# Tuning a nanobody against a transthyretin-like protein

The target is a transthyretin/hydroxyisourate hydrolase domain-containing protein from Pseudomonadota. The site spans several strands and neighbouring loops, mixing hydrophobic side chains with histidines and arginines. Every structure and outcome here is computed rather than measured.

Target sequence: MPIISSHILDSVNGCHAAGIRVACSRLQPSGDREKVTDTQADESGRITITVDTTQDAQGTRYELVFFTREYFSQRPDNDHTKPTSPVNESVVHLDLSSVSERCHVPMMISPHSYSLWWSGGNH

Starting nanobody (VHH): QVQLQESGGGLVQPGGSLRLSCAASGDISSLELMGWYRQSPGKQRELVATIIGDEPLQHVYSVKGRFTISRENAKNAWYLQMNSLKPEDTGVYYCHAYSENSGFSWGQGTQVTVSS

Here is the predicted structure of the unmutated complex.
């Protein structure tokens, strides 16, 4: 069963994005959506999600939703006098069909932008 | 762990150039992201440029076409070439890196001052 993992950095404060909420859903080619999990990053800003792909139809995708605005709104340094960024969430769709063990997608976030990449070299 | 050391900061006139260097040591065999942040007085840190693998990315639009990030694998180092410097580029520049094994790492920062 492949693992989806991430490591989220709060690039504004230079710290791990501890407690950021992350939701994972299975998206079938039909358009049907099934929740896999709704979790939070640990104290080191890490998530690990084990998925069962053994029953997946061809073309099944996995969606990660990172609740970035929610995270920043709860930070002690949040400046309530500034306009709220229209960036509410960060979303990625993953194709796990060629993944045998782990898909690691680390992320750096700010209120108005994010960078996400695939580590690739670990497999 | 990964240790990062910046160099190349200083005082420069508007329109001038600087080249920042970051040297990495420690558990460097698996570095996958390397880059530069800056913090201007009274502002939050902002991502200036990164390299993921061999792909350079620019994040702060105001530096587009003026700053170039590069990597020298043989020296475990990366650079920020800053051309056509403006007073608004003044700030502390931090190098940073990521590897899965060591997580995120930061340098202590180097001051860049563009004085009129």
């Amino acid at each position: 069963m492949p693992i989806i993992s991430s490591h989220i950095l709060d690039s504004v404060n230079g710290c791990h994005a501890a407690g950021i909420r992350v939701a994972c859903s299975r998206l079938q080619p039909s358009g049907d959506r099934e929740k896999v999990t709704d979790t939070q990053a640990d104290e080191s800003g890490r998530i690990t999600i084990t998925v069962d792909t053994t029953q997946d139809a061809q073309g099944t995708r996995y969606e990660l939703v990172f609740f970035t605005r929610e995270y920043f709104s709860q930070r002690p340094d949040n400046d309530h006098t500034k306009p709220t960024s229209p960036v509410n969430e960060s979303v990625v769709h993953l194709d796990l069909s060629s993944v045998s063990e782990r898909c690691h997608v680390p992320m750096m976030i700010s209120p108005h932008s994010y960078s996400l990449w695939w580590s690739g070299g670990n497999h | 762990q990964v240790q990062l050391q910046e160099s190349g900061g200083g005082l420069v006139q508007p329109g001038g150039s600087l080249r920042l260097s970051c040297a990495a040591s420690g558990d460097i065999s698996s570095l996958e992201l390397m880059g530069w942040y800056r913090q201007s007085p009274g502002k939050q840190r902002e991502l200036v440029a990164t390299i993921i693998g061999d792909e350079p990315l620019q994040h702060v639009y105001s530096v587009k076409g003026r700053f170039t990030i590069s990597r020298e694998n043989a020296k475990n180092a990366w650079y920020l070439q800053m051309n056509s410097l403006k007073p608004e580029d003044t700030g502390v520049y931090y190098c940073h890196a990521y590897s899965e094994n060591s997580g995120f790492s930061w340098g202590q920062g180097t001051q860049v001052t563009v004085s009129s």

Initially, binder Leu33, Ile52 and Tyr98 gather around target Trp117, while binder Phe104 lies against target His7, Leu9 and Met108. Each variant is compared with its parent, the best design so far.

## L33F+I52T+E100R+F104W

How does this variant compare with the parent in predicted affinity?

Result: It falls short. No reliable pose emerges, so the cause is uncertain. Binder Glu100 forms a salt bridge with target Arg102 in the parent, and an arginine could turn that attraction into repulsion. Threonine at binder position 52 also offers target Trp117 less hydrophobic surface.

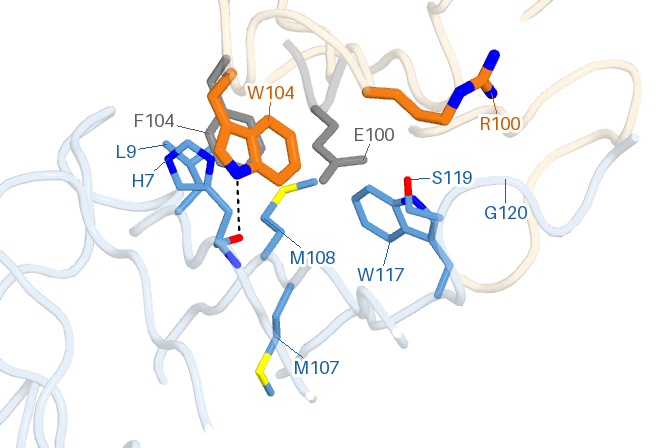
F104W and E100R, with old side chains gray, new ones orange and target residues blue, including His7, Met108 and Trp117. Here and below, any dashes link polar atoms that lie close in one sampled model; the text follows the consensus of the predictions, so the two can differ.

## E32N+L33I+E100L

These swaps would impair modelled recognition of the target. True?

Result: True, and severely, with no dependable pose. In the parent, binder Glu32 in CDR1 hydrogen-bonds to target Trp117 and Ser119. The shorter asparagine may not reach them, and Leu100 cannot form a salt bridge, though no swap can be blamed individually.

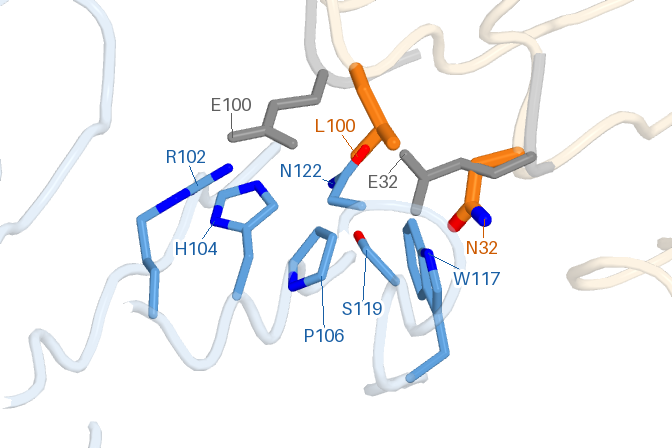
E100L and E32N overlaid on the parent's pose, with target Arg102, His104, Trp117 and Ser119.

## I52Y+H96Y+Y98Q+F104Y

Would this combination be expected to mature affinity?

Result: No, predicted affinity erodes sharply, and the binder's placement is uncertain. The parent's Tyr98 in CDR3 hydrogen-bonds to target His7 and His104 and rests against Pro106 and Trp117. Glutamine lacks the ring for that packing, while the three new tyrosines may crowd the interface.

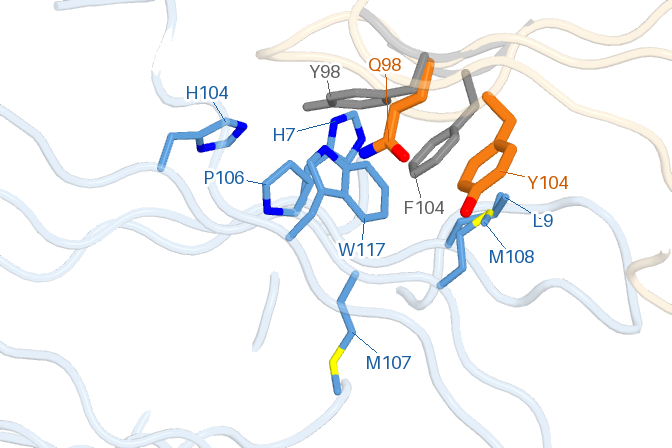
F104Y and Y98Q overlaid on the parent's pose, with target His7, Leu9, Pro106 and Trp117.

## L31I+N101R+F104L

Where does this variant's predicted affinity stand against the parent's?

Result: It matches closely, and the parent stays. The pose shifts, with binder Leu104 keeping target Leu9 but trading His7 and Met108 for Cys15 and His16. Framework Tyr37 and Arg45 gain hydrogen bonds to the target backbone, while framework packing against target Val12 and Met108 disappears. These changes may cancel out. Binder Ile31 and Arg101 only graze the target.

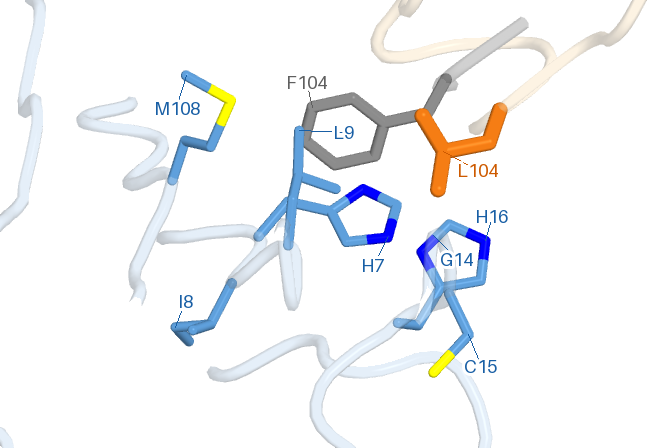
F104L with target His7, Leu9, Cys15, His16 and Met108.

## L33F+Y98H+E100Y+G103Y

Is it true that these swaps would impair predicted recognition?

Result: Yes, greatly. Without a trustworthy pose, the reasons are inferences. Binder Tyr100 gives up the charge that pairs with target Arg102, and His98 may not span tyrosine's contacts. Tyr103 adds bulk where glycine already brushes target His7 and Arg46.

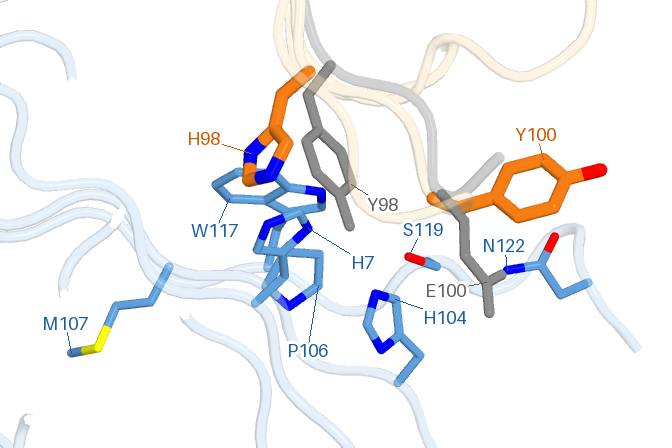
Y98H and E100Y overlaid on the parent's pose, with target His7, His104, Pro106 and Trp117.

## S29F+G53L+F104L

Would this count as an affinity-maturing change in the model?

Result: Yes, predicted affinity rises, and this variant becomes the parent. In CDR2, Leu53 meets target Trp117 where glycine had no lasting contact, while Phe29 finds no steady partner. The pose shifts again, and binder Leu104 nestles against target Leu9, Cys15 and His16, adding a backbone hydrogen bond to His16.

Since F104L also appears in a neutral variant, covering the tryptophan ring with Leu53 is a plausible source of the gain, but no variant isolates it.

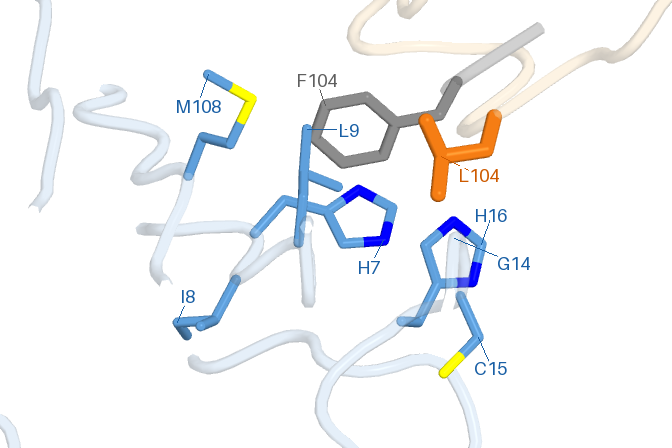
F104L with target Leu9, Gly14, Cys15 and His16.

## Q58I

How does Q58I compare with its parent in computed affinity?

Result: It outperforms the parent and is carried forward. Neither glutamine nor isoleucine at this CDR2 position steadily touches the target, and binder Leu33 loses its contact with target Met108. The contacts do not explain the gain.

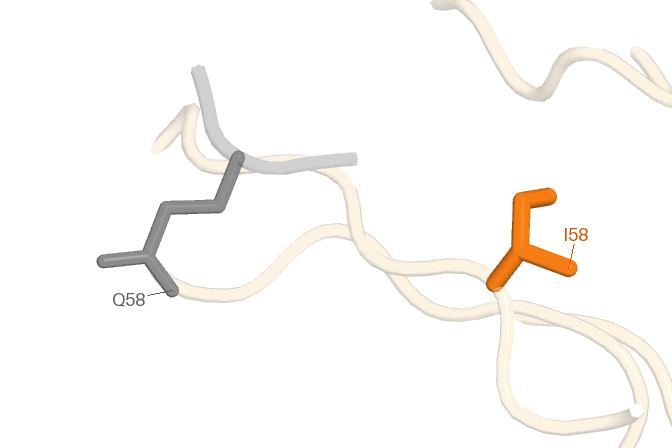
Q58I with the old binder overlaid on the new pose and no target residue close enough to draw.

## I52M+E100D+G103Q+L104T

This set would weaken modelled recognition. True?

Result: True, by a wide margin, and no convincing pose is found. Binder Asp100 keeps the charge but may be too short to reach target Arg102. Thr104 probably fills the patch at target Leu9 and Cys15 less well than leucine. The other two swaps may also contribute.

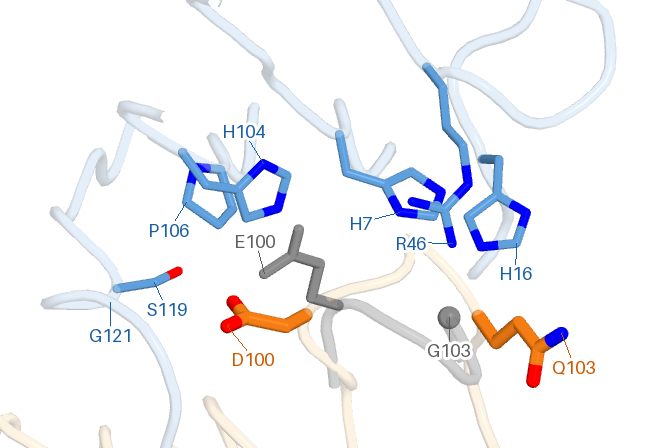
E100D and G103Q overlaid on the parent's pose, with target His7, His16, Arg46 and His104.

## F29M+E32Y+L33I+Y98L

Are these swaps predicted to mature affinity?

Result: No, computed affinity drops steeply. Binder Tyr32 lies against target His7, Pro106 and Trp117 but lacks glutamate's hydrogen bonds. Binder Leu98 still touches target His7 and Leu9, yet loses tyrosine's hydrogen bonds and its reach to Pro106 and Trp117. Ile33 retains its contact, and Met29 makes no stable one. Packing seems a poor substitute for the lost polar bonds.

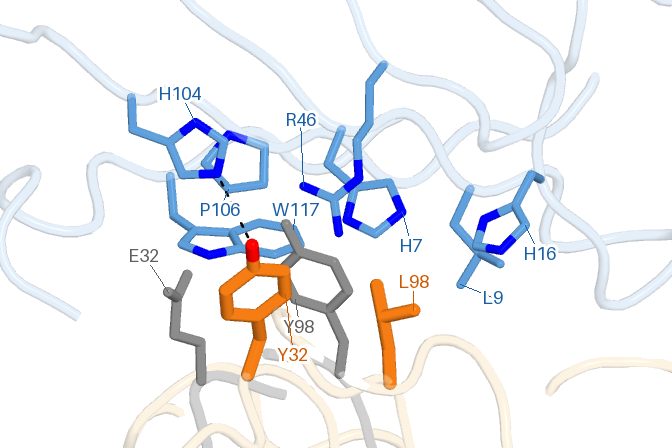
Y98L and E32Y with target His7, His104, Pro106 and Trp117.

## F29G+Y98N+L104G

How does predicted affinity here measure up to the parent's?

Result: It falls far short, and the binder cannot be placed reliably. Shrinking binder Tyr98 and Leu104 together probably strips away much of CDR3's packing, including both residues' contacts with target Leu9.

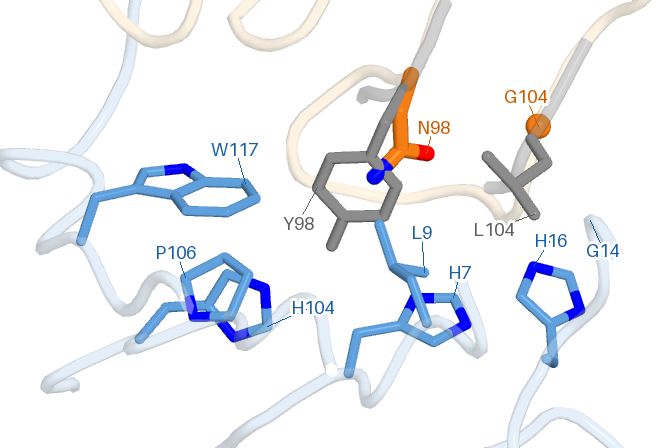
Y98N and L104G overlaid on the parent's pose, with target His7, Leu9, His16 and Trp117.

## S30G

S30G would impair predicted recognition. True?

Result: Not true; it stays steady, and the parent is retained. Binder Ser30 in CDR1 only skims target His123, so losing that touch appears to cost little.

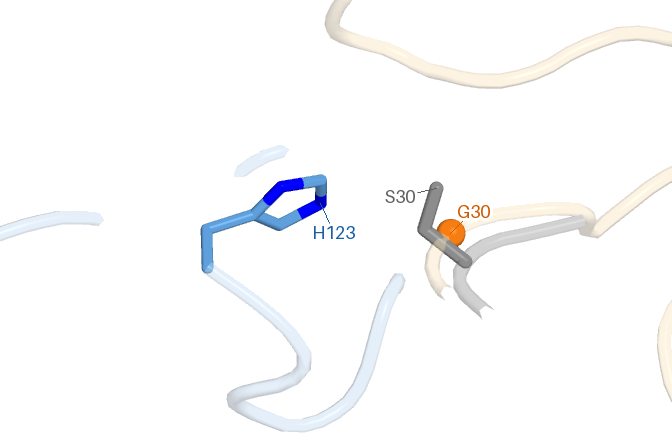
S30G with target His123.

## S30A

Would S30A be considered affinity-maturing?

Result: No, predicted affinity stays flat, and the swap is not kept. Alanine has no persistent target contact, although binder Leu53 picks up target Asn122. Serine's hydroxyl again looks dispensable.

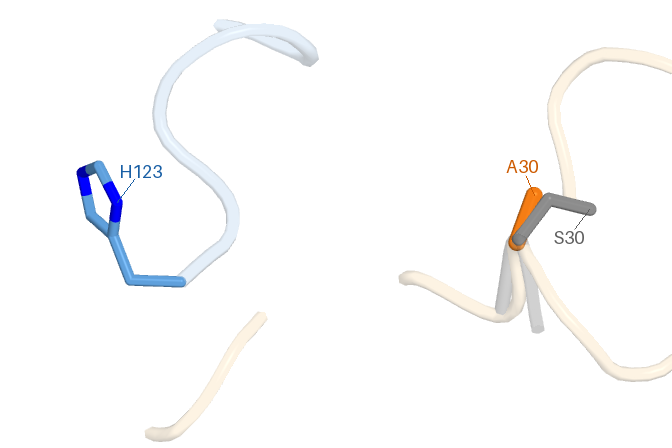
S30A with target His123.

## F29H

How does F29H compare with the parent in modelled affinity?

Result: The two are about level, so the parent stays. This CDR1 position exchanges a faint contact with target His123 for one with Asn122, and binder Tyr37 stops packing against target Ser11. Either ring seems tolerated at the rim.

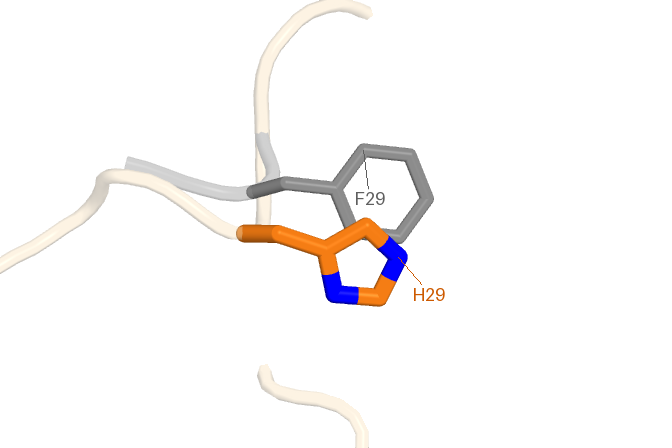
F29H, with no target residue near enough to draw.

## I28T+S30G+S99T+N101R

These swaps would harm computed recognition. True?

Result: Not true; predicted recognition improves, and all four are carried forward. Binder positions 28 and 99 lack steady contacts before and after. Gly30 grazes target Asn122, and Arg101, like the asparagine before it, brushes target Arg46. S30G alone is neutral, which suggests the other swaps or their combination matter, but the contacts offer no explanation.

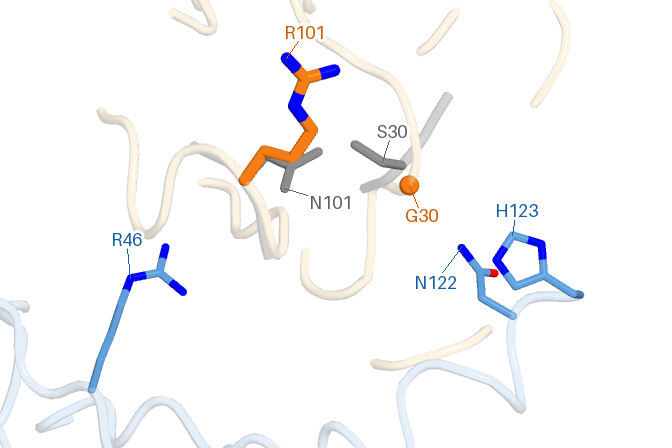
N101R and S30G with target Arg46, Asn122 and His123.

## E32I+S102T+G103R

Would this trio mature affinity in the model?

Result: No, predicted affinity erodes badly, leaving no credible pose. An isoleucine side chain cannot reproduce binder Glu32's hydrogen bonds. Binder Arg103 may also bring unwelcome bulk and positive charge beside target Arg46.

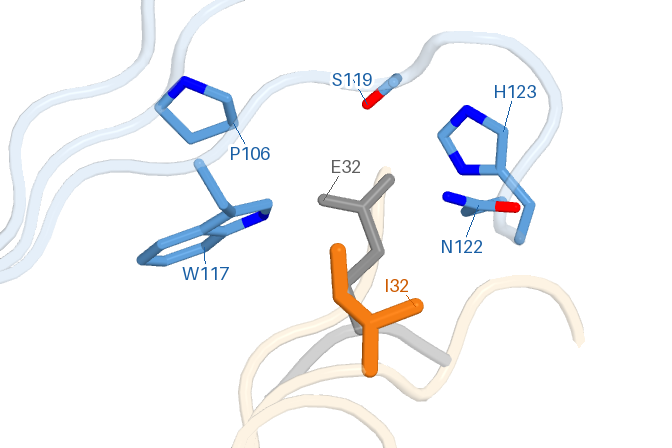
E32I with target Pro106, Trp117 and Ser119.

## T50R

How does T50R fare against the parent in predicted affinity?

Result: It falls short. Thr50 in CDR2 lightly touches target Met108, whereas arginine hydrogen-bonds to target Ser115, and binder Leu33 regains Met108. The cost of placing a large charged group near a hydrophobic patch may outweigh these added contacts.

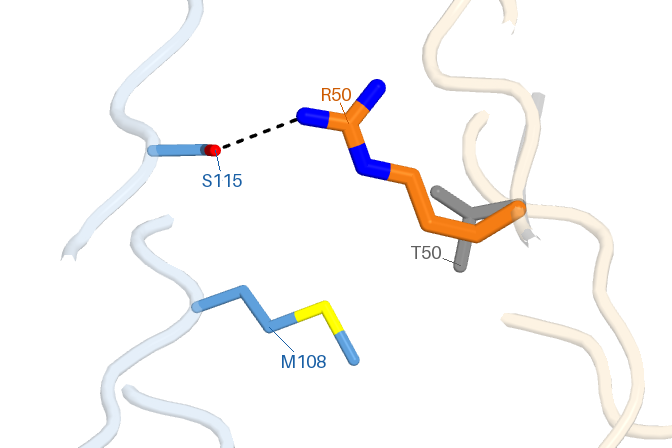
T50R with target Met108 and Ser115.

## The final design and what the target wants

The best design carries I28T+S29F+S30G+G53L+Q58I+S99T+N101R+F104L. It is predicted to bind far better than the start, with a confidently modelled interface.

Final sequence: QVQLQESGGGLVQPGGSLRLSCAASGDTFGLELMGWYRQSPGKQRELVATIILDEPLIHVYSVKGRFTISRENAKNAWYLQMNSLKPEDTGVYYCHAYTERSGLSWGQGTQVTVSS

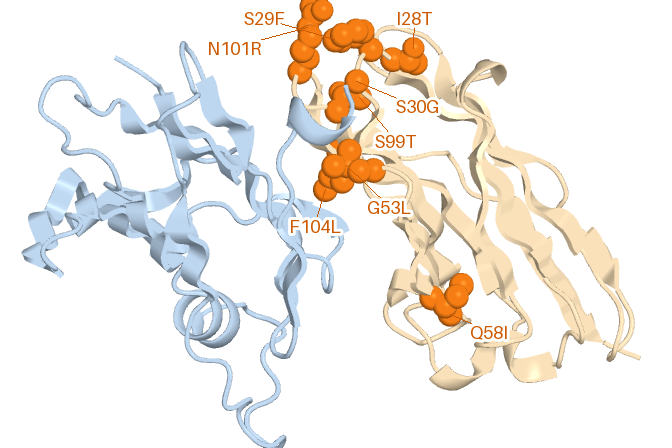
The final complex, with the target pale blue, the binder pale orange and side chains that differ from the start as orange spheres.

The predictions favor three polar anchors on the binder: Glu32 bonding to target Trp117 and Ser119, Tyr98 bonding to target His7 and His104 while its ring packs nearby, and Glu100 pairing with target Arg102. Every variant replacing one fares worse, though always alongside other swaps.

They also favor aliphatic side chains at binder positions 33, 52 and 53 around target Trp117, and leucine at 104 against target Leu9, Cys15 and His16. In the framework, Tyr37, Arg45 and Trp106 hydrogen-bond to the backbone of target Ser11, Asn13 and Gly14, while Leu47 covers target Met108.

Binder positions 29 and 30 tolerate some variation. The predictions argue against arginine at 50 and, less certainly, against enlarging Gly103 or placing tiny, polar or bulkier aromatic residues at 104.